Scientist: The target is a glutaredoxin domain-containing protein from Pentapetalae.
Target sequence: MQTPTPTKVHELVAENTVIVFGQRGCCMCYVMKLLLLGLGVNPAIFGLDDGDVEDVSNELLKISGESSVELPVVFVGGKLFGGLERLMAMHITGELVPILKEAKALWL
Starting binder: SEEEKERQRRERLRSLFRRFEAILEEFREVAKKYKAFASGESGKVSAKEYRELKRNYKSFVKLQRLFRKFRRRFLN

Folding the sequences together gives this model.
Amino acid sequence: MQTPTPTKVHELVAENTVIVFGQRGCCMCYVMKLLLLGLGVNPAIFGLDDGDVEDVSNELLKISGESSVELPVVFVGGKLFGGLERLMAMHITGELVPILKEAKALWL
Amino acid sequence: SEEEKERQRRERLRSLFRRFEAILEEFREVAKKYKAFASGESGKVSAKEYRELKRNYKSFVKLQRLFRKFRRRFLN
């Protein structure tokens, strides 16, 4: 018996210090992964099929408390961090590494 | 100093773009497949494959716009 989608999403966010949710084959998701890998963080990746997008997005909204979510997104330390644009901006300003260290995703 | 922080921002941005050039080239093939299907030149694709191609093409366009936005803001 499969666990319900809401339970699985909660578990994935709780069990993974850094996790990316994105649709399979999305180049923006791949860029997020490579950015994090270049910093020394190996994120968990949860790839969605088209049939799962609505249910998973609704659960991500509940967890984050946001009014809307656009995939792909990354969660850090159990909290919604954002999408690729924010990830790139925070990296470029030098603010991303401290956030990753605070969440214990990076030890340097 | 504020000058050193700006230099570091520019260097991180330049490093990011050099790394991503090959990524953009890889995903250009997805865009070519979608355009070929949309023009009627492609052979057979399933309804699922078509939806995936279209979605991935949209993501590629968004990524290109994002890189152009960051290039203009931080490298000019």
């Amino acid at each position: 018996m499969q666990t319900p989608t809401p339970t699985k999403v909660h578990e994935l966010v709780a069990e993974n210090t850094v996790i990316v949710f994105g649709q399979r084959g999305c180049c923006m998701c791949y860029v997020m992964k490579l950015l994090l890998l270049g910093l020394g963080v190996n994120p968990a990746i949860f790839g969605l099929d088209d049939g799962d997008v609505e249910d998973v997005s609704n659960e991500l909204l509940k967890i984050s408390g946001e009014s809307s979510v656009e995939l792909p997104v990354v969660f850090v330390g159990g909290k919604l961090f954002g999408g690729l644009e924010r990830l790139m901006a925070m990296h470029i300003t030098g603010e991303l590494v401290p956030i990753l260290k605070e969440a214990k995703a990076l030890w340097l | 100093s504020e000058e050193e922080k700006e230099r570091q921002r520019r260097e991180r941005l330049r490093s990011l773009f050099r790394r991503f050039e090959a990524i953009l080239e890889e995903f250009r093939e997805v865009a070519k497949k979608y355009k070929a299907f949309a023009s009627g030149e492609s052979g057979k694709v399933s309804a699922k494959e078509y939806r995936e191609l279209k979605r991935n093409y949209k993501s590629f366009v968004k990524l290109q716009r994002l890189f152009r936005k960051f290039r203009r803001r931080f490298l000019n």
The structures here are modelled, and every verdict on binding is computed from those models, not measured. The first mutant carries K69->R. K69, on the binder's helix 2, forms a salt bridge with the target's E85. What is the predicted consequence for binding?

Colleague: None. R69 keeps the salt bridge with E85, though the binder's R9 loses its contact with the target's T93. Both side chains are positively charged, which probably explains the even result. The starting design remains the best design so far.

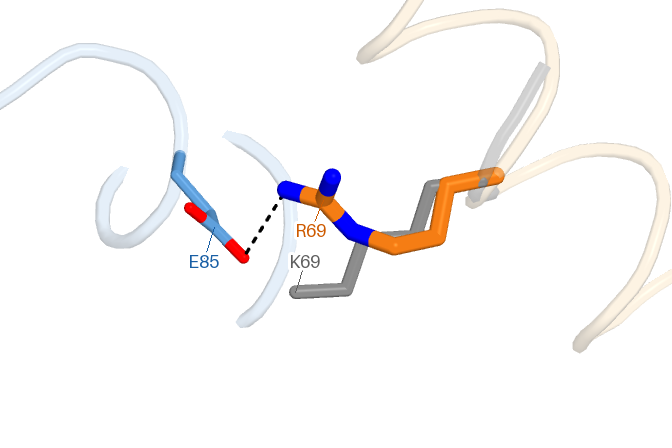
K69->R beside the target's E85, with the old side chain in gray, the new one in orange and the target in blue. Here and below, any dashes link polar atoms that lie close in one sampled model; some don't hold up in repeat predictions, and the text doesn't count them.

Scientist: Next, R55->H with S59->I, both on helix 2. R55 lies against the target's Q23, hydrogen-bonds to the backbone of R24 and forms a salt bridge with D50. S59 only brushes C26, C27 and M28. Suppose both substitutions were present: would this be a poorer binder?

Colleague: Yes, a much poorer one, by prediction. H55 keeps contact with Q23 and hydrogen-bonds to it, but loses R24 and D50. I59 now presses against C26 and M28. The larger side chain at 59 may crowd that surface, but the substitutions came together, so neither can be blamed alone. The pair is dropped.

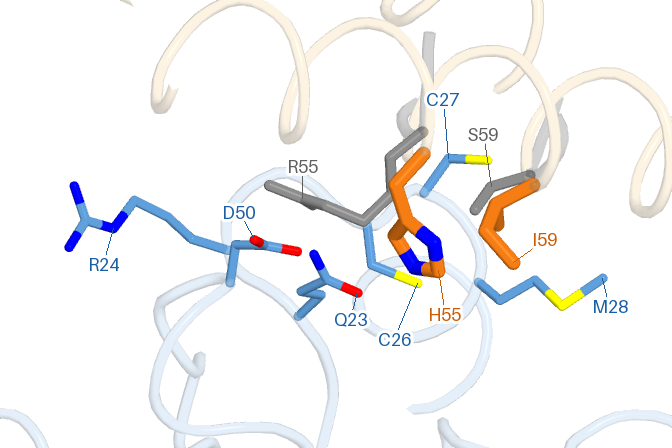
R55->H and S59->I, with the target's Q23, R24, C26, C27, M28 and D50.

Scientist: Now L16->H and E26->K, on helix 1. L16 sits against the target's L35 and M88, while E26 is only marginally in reach of Y30. Is this change predicted to be favourable for binding?

Colleague: Neutral, neither favourable nor harmful. H16 gives up L35 and M88 and meets H91 instead, and K26 settles against Y30. Elsewhere, R9 loses I92 and T93, and R12 loses its hydrogen bond to the backbone of H91. The new contacts may offset the lost ones, though the contacts don't prove it. The best design so far is unchanged.

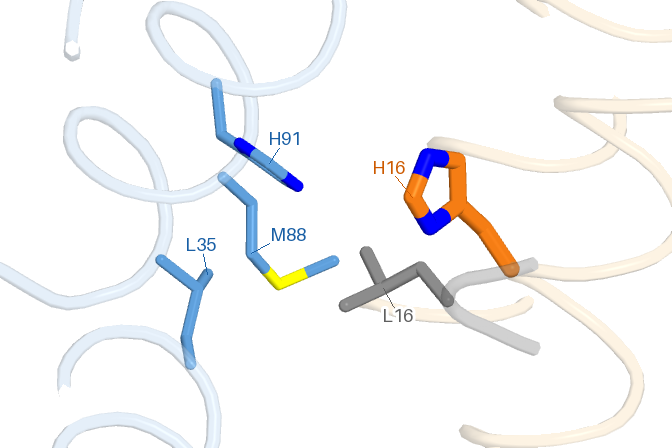
L16->H, with the target's L35, M88 and H91.

Scientist: The next mutant has four substitutions: R19->Y and F27->A on helix 1, L63->I and L66->H on helix 2. R19 hardly reaches the target's L34 and G38. F27 covers C27 and Y30, L63 lies on C27, M28 and V31, and L66 touches L84, E85 and M88. A verdict on the predicted effect?

Colleague: Decline. Y19 does gain L34 and L35, and I63 keeps all its contacts. But A27 is left with a faint touch on C27, and H66 meets only M28. R12 and S15 pick up hydrogen bonds to H91, while N56 loses G25 and F70 loses E85. Losing hydrophobic surface at 27 and 66 is a plausible cause, but no single substitution is isolated. None is kept.

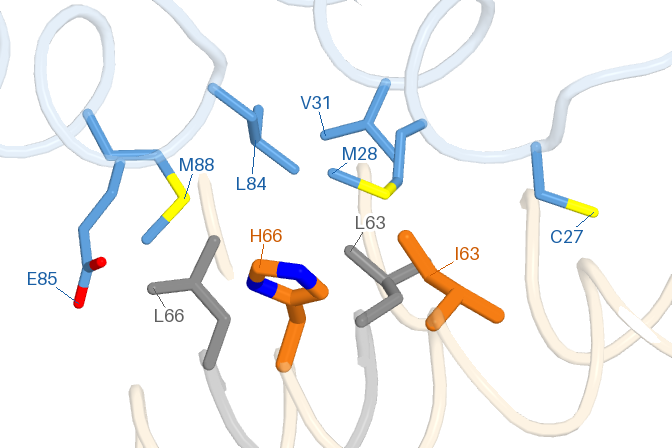
L63->I and L66->H, with the target's C27, M28, V31, L84, E85 and M88.

Scientist: Another foursome: R12->L on helix 1, with R55->S, K62->R and F70->W on helix 2. R12 contacts the target's H91 and I92 and hydrogen-bonds to their backbone. R55 has the Q23, R24 and D50 contacts from before, K62 forms a salt bridge with E70, and F70 covers E85, M88, A89 and I92. Suppose all four were present: a poorer binder?

Colleague: No, about as good as before, according to the predictions. L12 has no steady contact, and S55 retains only a hydrogen bond to Q23. R62 keeps the E70 salt bridge, touches M28 and hydrogen-bonds to the backbone of L71. W70 rests on L84 and M88, while L66 loses those same two residues. The gains at 62 may balance losses elsewhere, but the group can't be untangled. The starting design still leads.

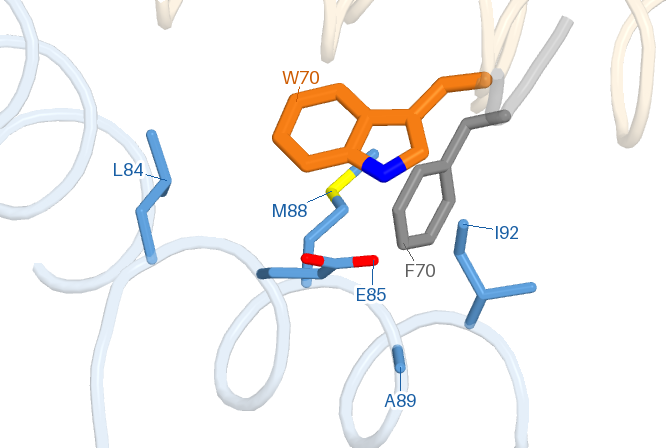
F70->W, with the target's L84, E85, M88, A89 and I92.

Scientist: What about F27->H with S59->A? F27 lies against the target's C27 and Y30, and S59 sits loosely near C26, C27 and M28. Would the models call that pair favourable?

Colleague: Neither favourable nor harmful. H27 keeps both C27 and Y30, and A59 stays as loosely placed as the serine was. Histidine is also aromatic, which may be why it can stand in for phenylalanine here. The pair is not carried forward.

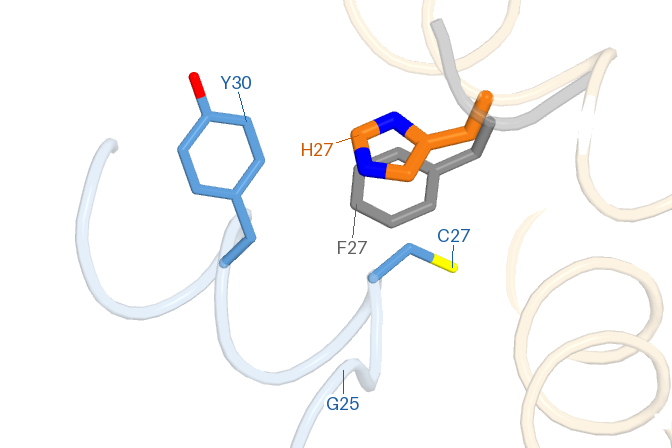
F27->H, with the target's G25, C27 and Y30.

Scientist: Now a single substitution, L13->A on helix 1. L13 touches the target's I92. The expected binding consequence?

Colleague: Improvement. A13 still touches I92, and no other contact changes, so the contacts don't explain the gain. Since the substitution stands alone, the predicted benefit does belong to it. The mutant with A13 becomes the best design so far.

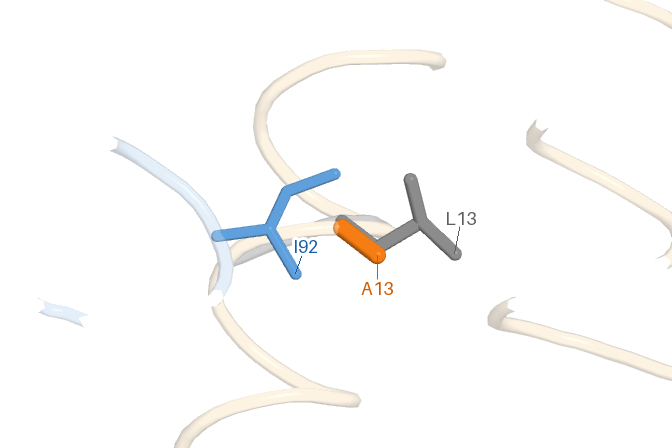
L13->A beside the target's I92.

Scientist: On top of A13, then: R19->I on helix 1, and R55->G, N56->Q and F74->Y on helix 2. R19 is barely in touch with the target's L34, L35 and G38. R55 still holds Q23, R24 and D50, N56 touches G25, and F74 touches I92. Suppose these were present: a poorer binder?

Colleague: No, a better one, by prediction. I19 now sits firmly on V31 and L34. G55 touches nothing steadily, but R51 picks up a salt bridge with D50. Q56 and Y74 keep their predecessors' contacts, and I23 adds C27. A hydrophobic side chain at 19 suits hydrophobic V31 and L34, which may contribute, though the credit belongs to the group. All four are carried forward.

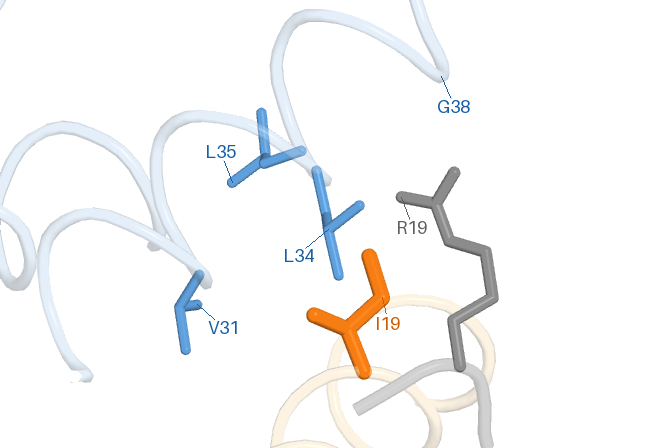
R19->I, with the target's V31, L34, L35 and G38.

Scientist: Next come F20->V on helix 1 and S59->A on helix 2. F20 covers the target's V31 and M88. In this design S59 touches C26 and hydrogen-bonds to the backbone of C27. Is the pair a favourable change for predicted binding?

Colleague: Yes, favourable. Yet V20 only grazes V31 and M88, and A59 trades its old partners for M28. L66 also loses M88. With fewer contacts overall, the contacts don't account for the gain, and the two substitutions can't be separated. Both join the best design so far.

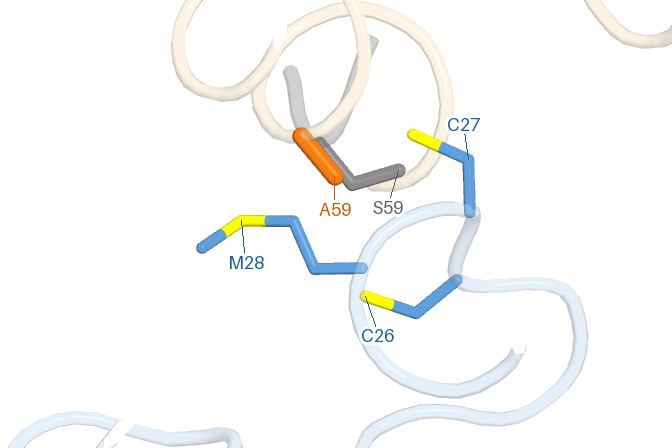
S59->A, with the target's C26, C27 and M28.

Scientist: Now A13->R, F17->Y and I23->T on helix 1, plus R51->Q on helix 2. A13 touches the target's I92, and F17 barely does. I23 lies among C27, Y30, V31 and L34, and R51 forms a salt bridge with D50. A verdict on the modelled effect?

Colleague: None. R13 still touches I92, Y17 has no steady contact, and T23 loses only L34. Q51, being uncharged, cannot keep the salt bridge and barely meets D50. Meanwhile E26 gains a hydrogen bond to Y30, and L66 regains M88. Those gains may offset the losses. The best design so far keeps A13, F17, I23 and R51.

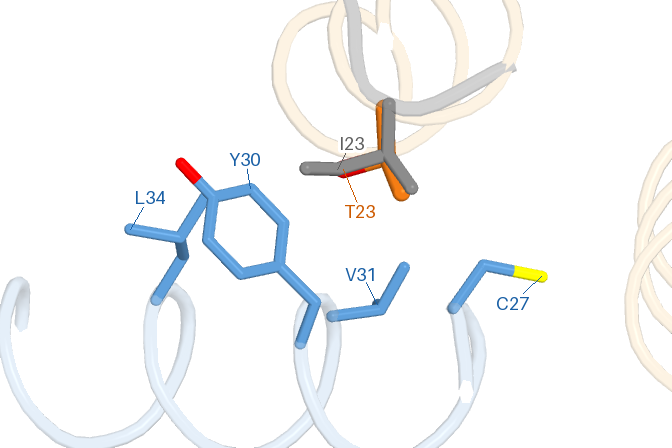
I23->T, with the target's C27, Y30, V31 and L34.

Scientist: S42->A is in the binder's loop, where S42 has no steady contact with the target. Suppose it were present: would the binder be poorer?

Colleague: No, about as good as before, the models suggest. A42 doesn't touch the target either, so there is probably little at the interface for it to alter. The serine stays.

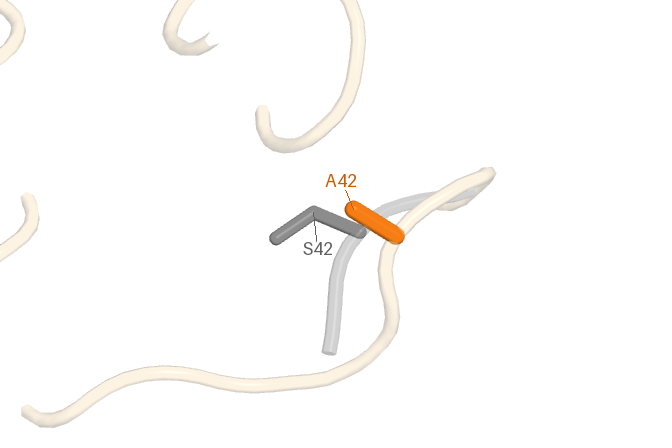
S42->A, with no target residue close enough to be drawn.

Scientist: R9->E reverses a charge near the start of helix 1. R9 just brushes the target's I92. Is it favourable, as far as the predictions go?

Colleague: Neutral. E9 actually makes firmer contact, with I92 and T93. Neither of those residues is charged, so the sign of the charge may matter little here. R9 is retained.

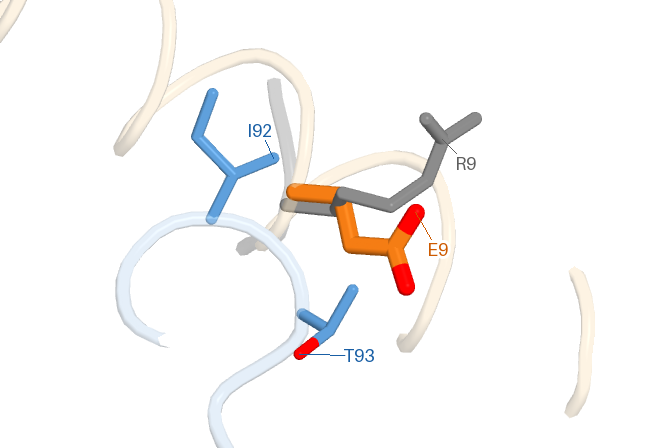
R9->E, with the target's I92 and T93.

Scientist: The next mutant combines R9->E and S15->G on helix 1 with F60->Y and K62->E on helix 2. R9, S15 and F60 make only slight contact, with the target's I92, H91 and C27 respectively. K62 touches M28 and forms a salt bridge with E70. The predicted consequence?

Colleague: None. E9 again meets I92 and T93, G15 loses H91, and Y60 is no closer than F60 was. E62 keeps M28 but loses the E70 salt bridge and sits near E85, a like charge. The binder's R65 now forms a salt bridge with E85, which may compensate. The best design so far stands.

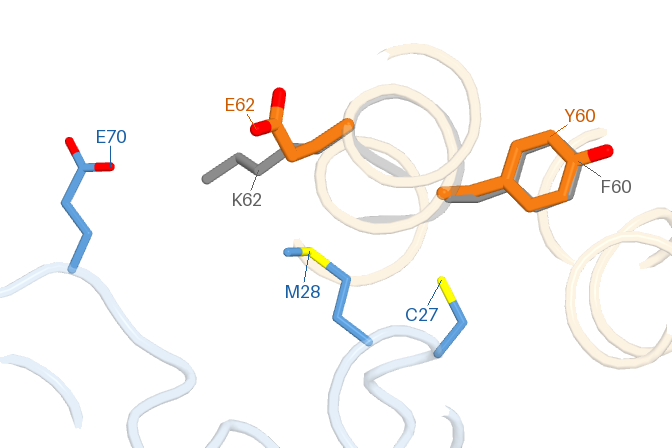
K62->E and F60->Y, with the target's C27, M28 and E70.

Scientist: L16->K and F27->Y, both on helix 1. L16 now touches the target's L35, M88, H91 and I92, and F27 covers C27 and Y30. Suppose both were present: a poorer binder?

Colleague: Yes, far poorer in the predictions. K16 keeps only H91, and Y27 keeps C27 but loses Y30. R12 also loses its hydrogen bonds to the backbone of H91 and I92. A charged lysine is a poor match for hydrophobic L35 and M88, a likely part of the cost, though F27->Y came with it. Both are rejected.

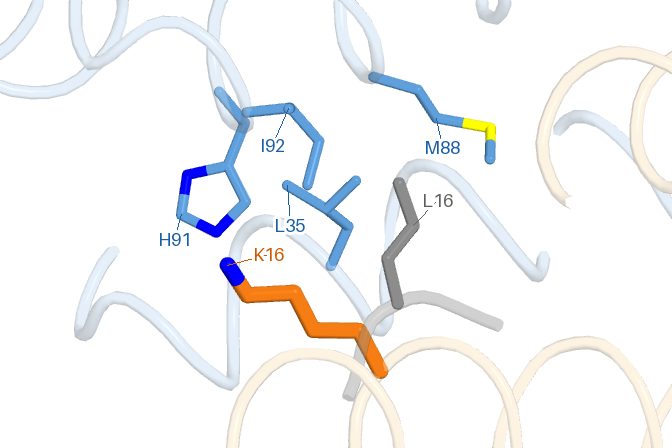
L16->K, with the target's L35, M88, H91 and I92.

Scientist: F27->H again, this time with K62->E. F27 has its contacts with the target's C27 and Y30, and K62 has M28 and the salt bridge with E70. Do the models favour the change?

Colleague: They are indifferent: neither favourable nor harmful. H27 again keeps C27 and Y30. E62 keeps M28, loses E70 and lies near E85, while R65 again forms a salt bridge with E85. That new pairing may make up for the lost one. Neither substitution is adopted.

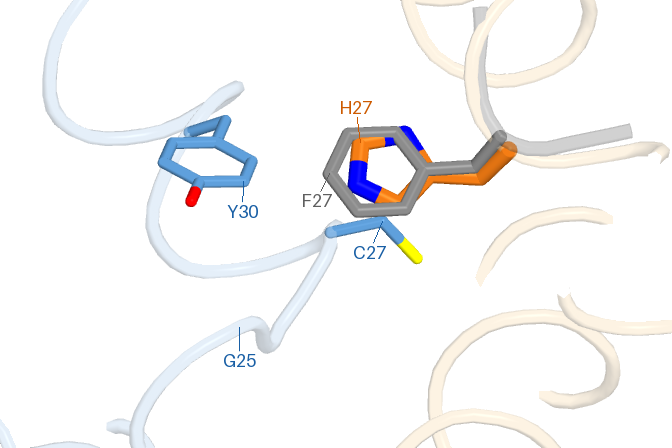
F27->H, with the target's G25, C27 and Y30.

Scientist: R73->K, on helix 2. R73 has no steady contact with the target. A verdict on the computed effect?

Colleague: None. K73 makes no steady contact either, and the positive charge is preserved, so an even result is unsurprising. R73 stays.

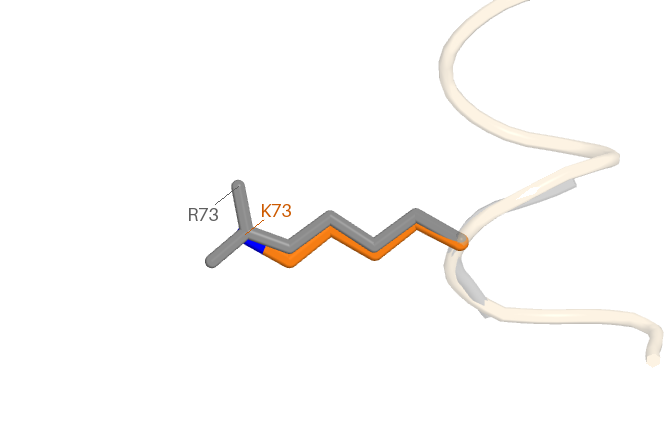
R73->K, with no target residue close enough to be drawn.

Scientist: And R9->E with F60->Y alone? R9 brushes the target's I92, and F60 brushes C27. Suppose both were present: a poorer binder?

Colleague: No, about as good as before, by prediction. E9 contacts I92 and T93, and Y60 still only brushes C27. Both positions seem to lie at the fringe of the interface, which may be why they tolerate change. The pair is not carried forward.

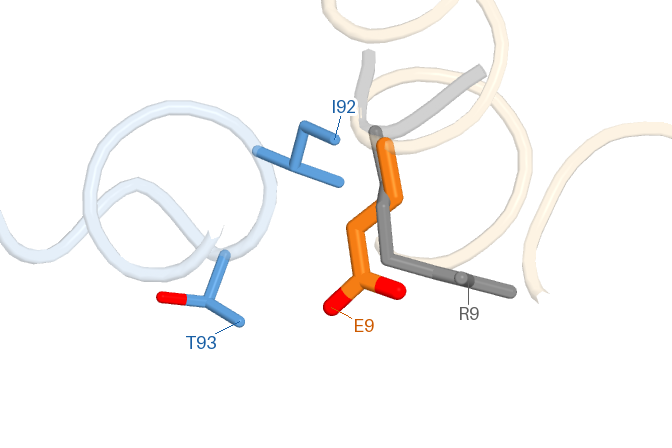
R9->E, with the target's I92 and T93.

Scientist: So which design finishes as the overall best?

Colleague: The one that combines L13->A, R19->I, F20->V, R55->G, N56->Q, S59->A and F74->Y. It is predicted to be far better than the start.
Best design: SEEEKERQRRERARSLFRIVEAILEEFREVAKKYKAFASGESGKVSAKEYRELKGQYKAFVKLQRLFRKFRRRYLN

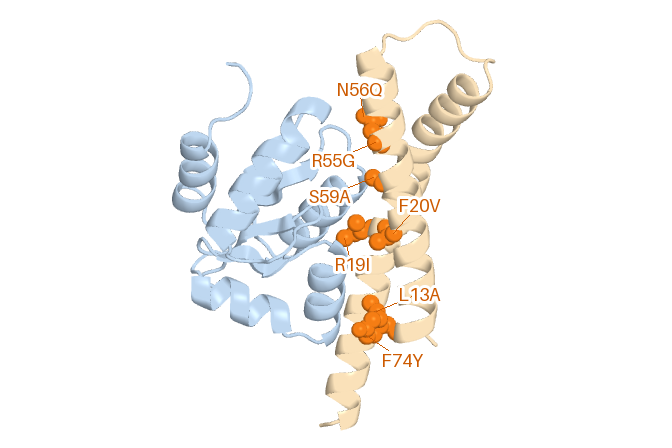
The whole complex, with the target in pale blue, the binder in pale orange and the side chains that differ from the start as orange spheres.

Scientist: What does this target want from a binder, then?

Colleague: The predictions favor a hydrophobic core across two helices. On helix 1, L16, I19, I23 and F27 meet the target's V31, L34, L35, M88 and Y30. On helix 2, L63, L66 and F70 cover M28, V31, L84, M88 and I92. Lysine at 16 is best avoided, and position 27 seems to want phenylalanine or histidine: alanine and tyrosine appeared only in losing mutants, though always with other substitutions.

Small side chains look right at 13 and 59. Alanine at 13 helped by itself, although arginine there was tolerated within a group. At 59, alanine was neutral in one pair and part of a gain in another, while isoleucine appeared in a much poorer pair.

Around that core, positive charge suits the target's acidic residues: R51 for D50, K62 for E70, and lysine or arginine at 69 for E85. These pairings look helpful but not individually essential, since mutants lacking the one at 51 or 62 held level. R12 adds hydrogen bonds to the backbone of H91 and I92, yet leucine there was tolerated in a group. Positions 9, 42 and 73 offer little to gain from the changes tried.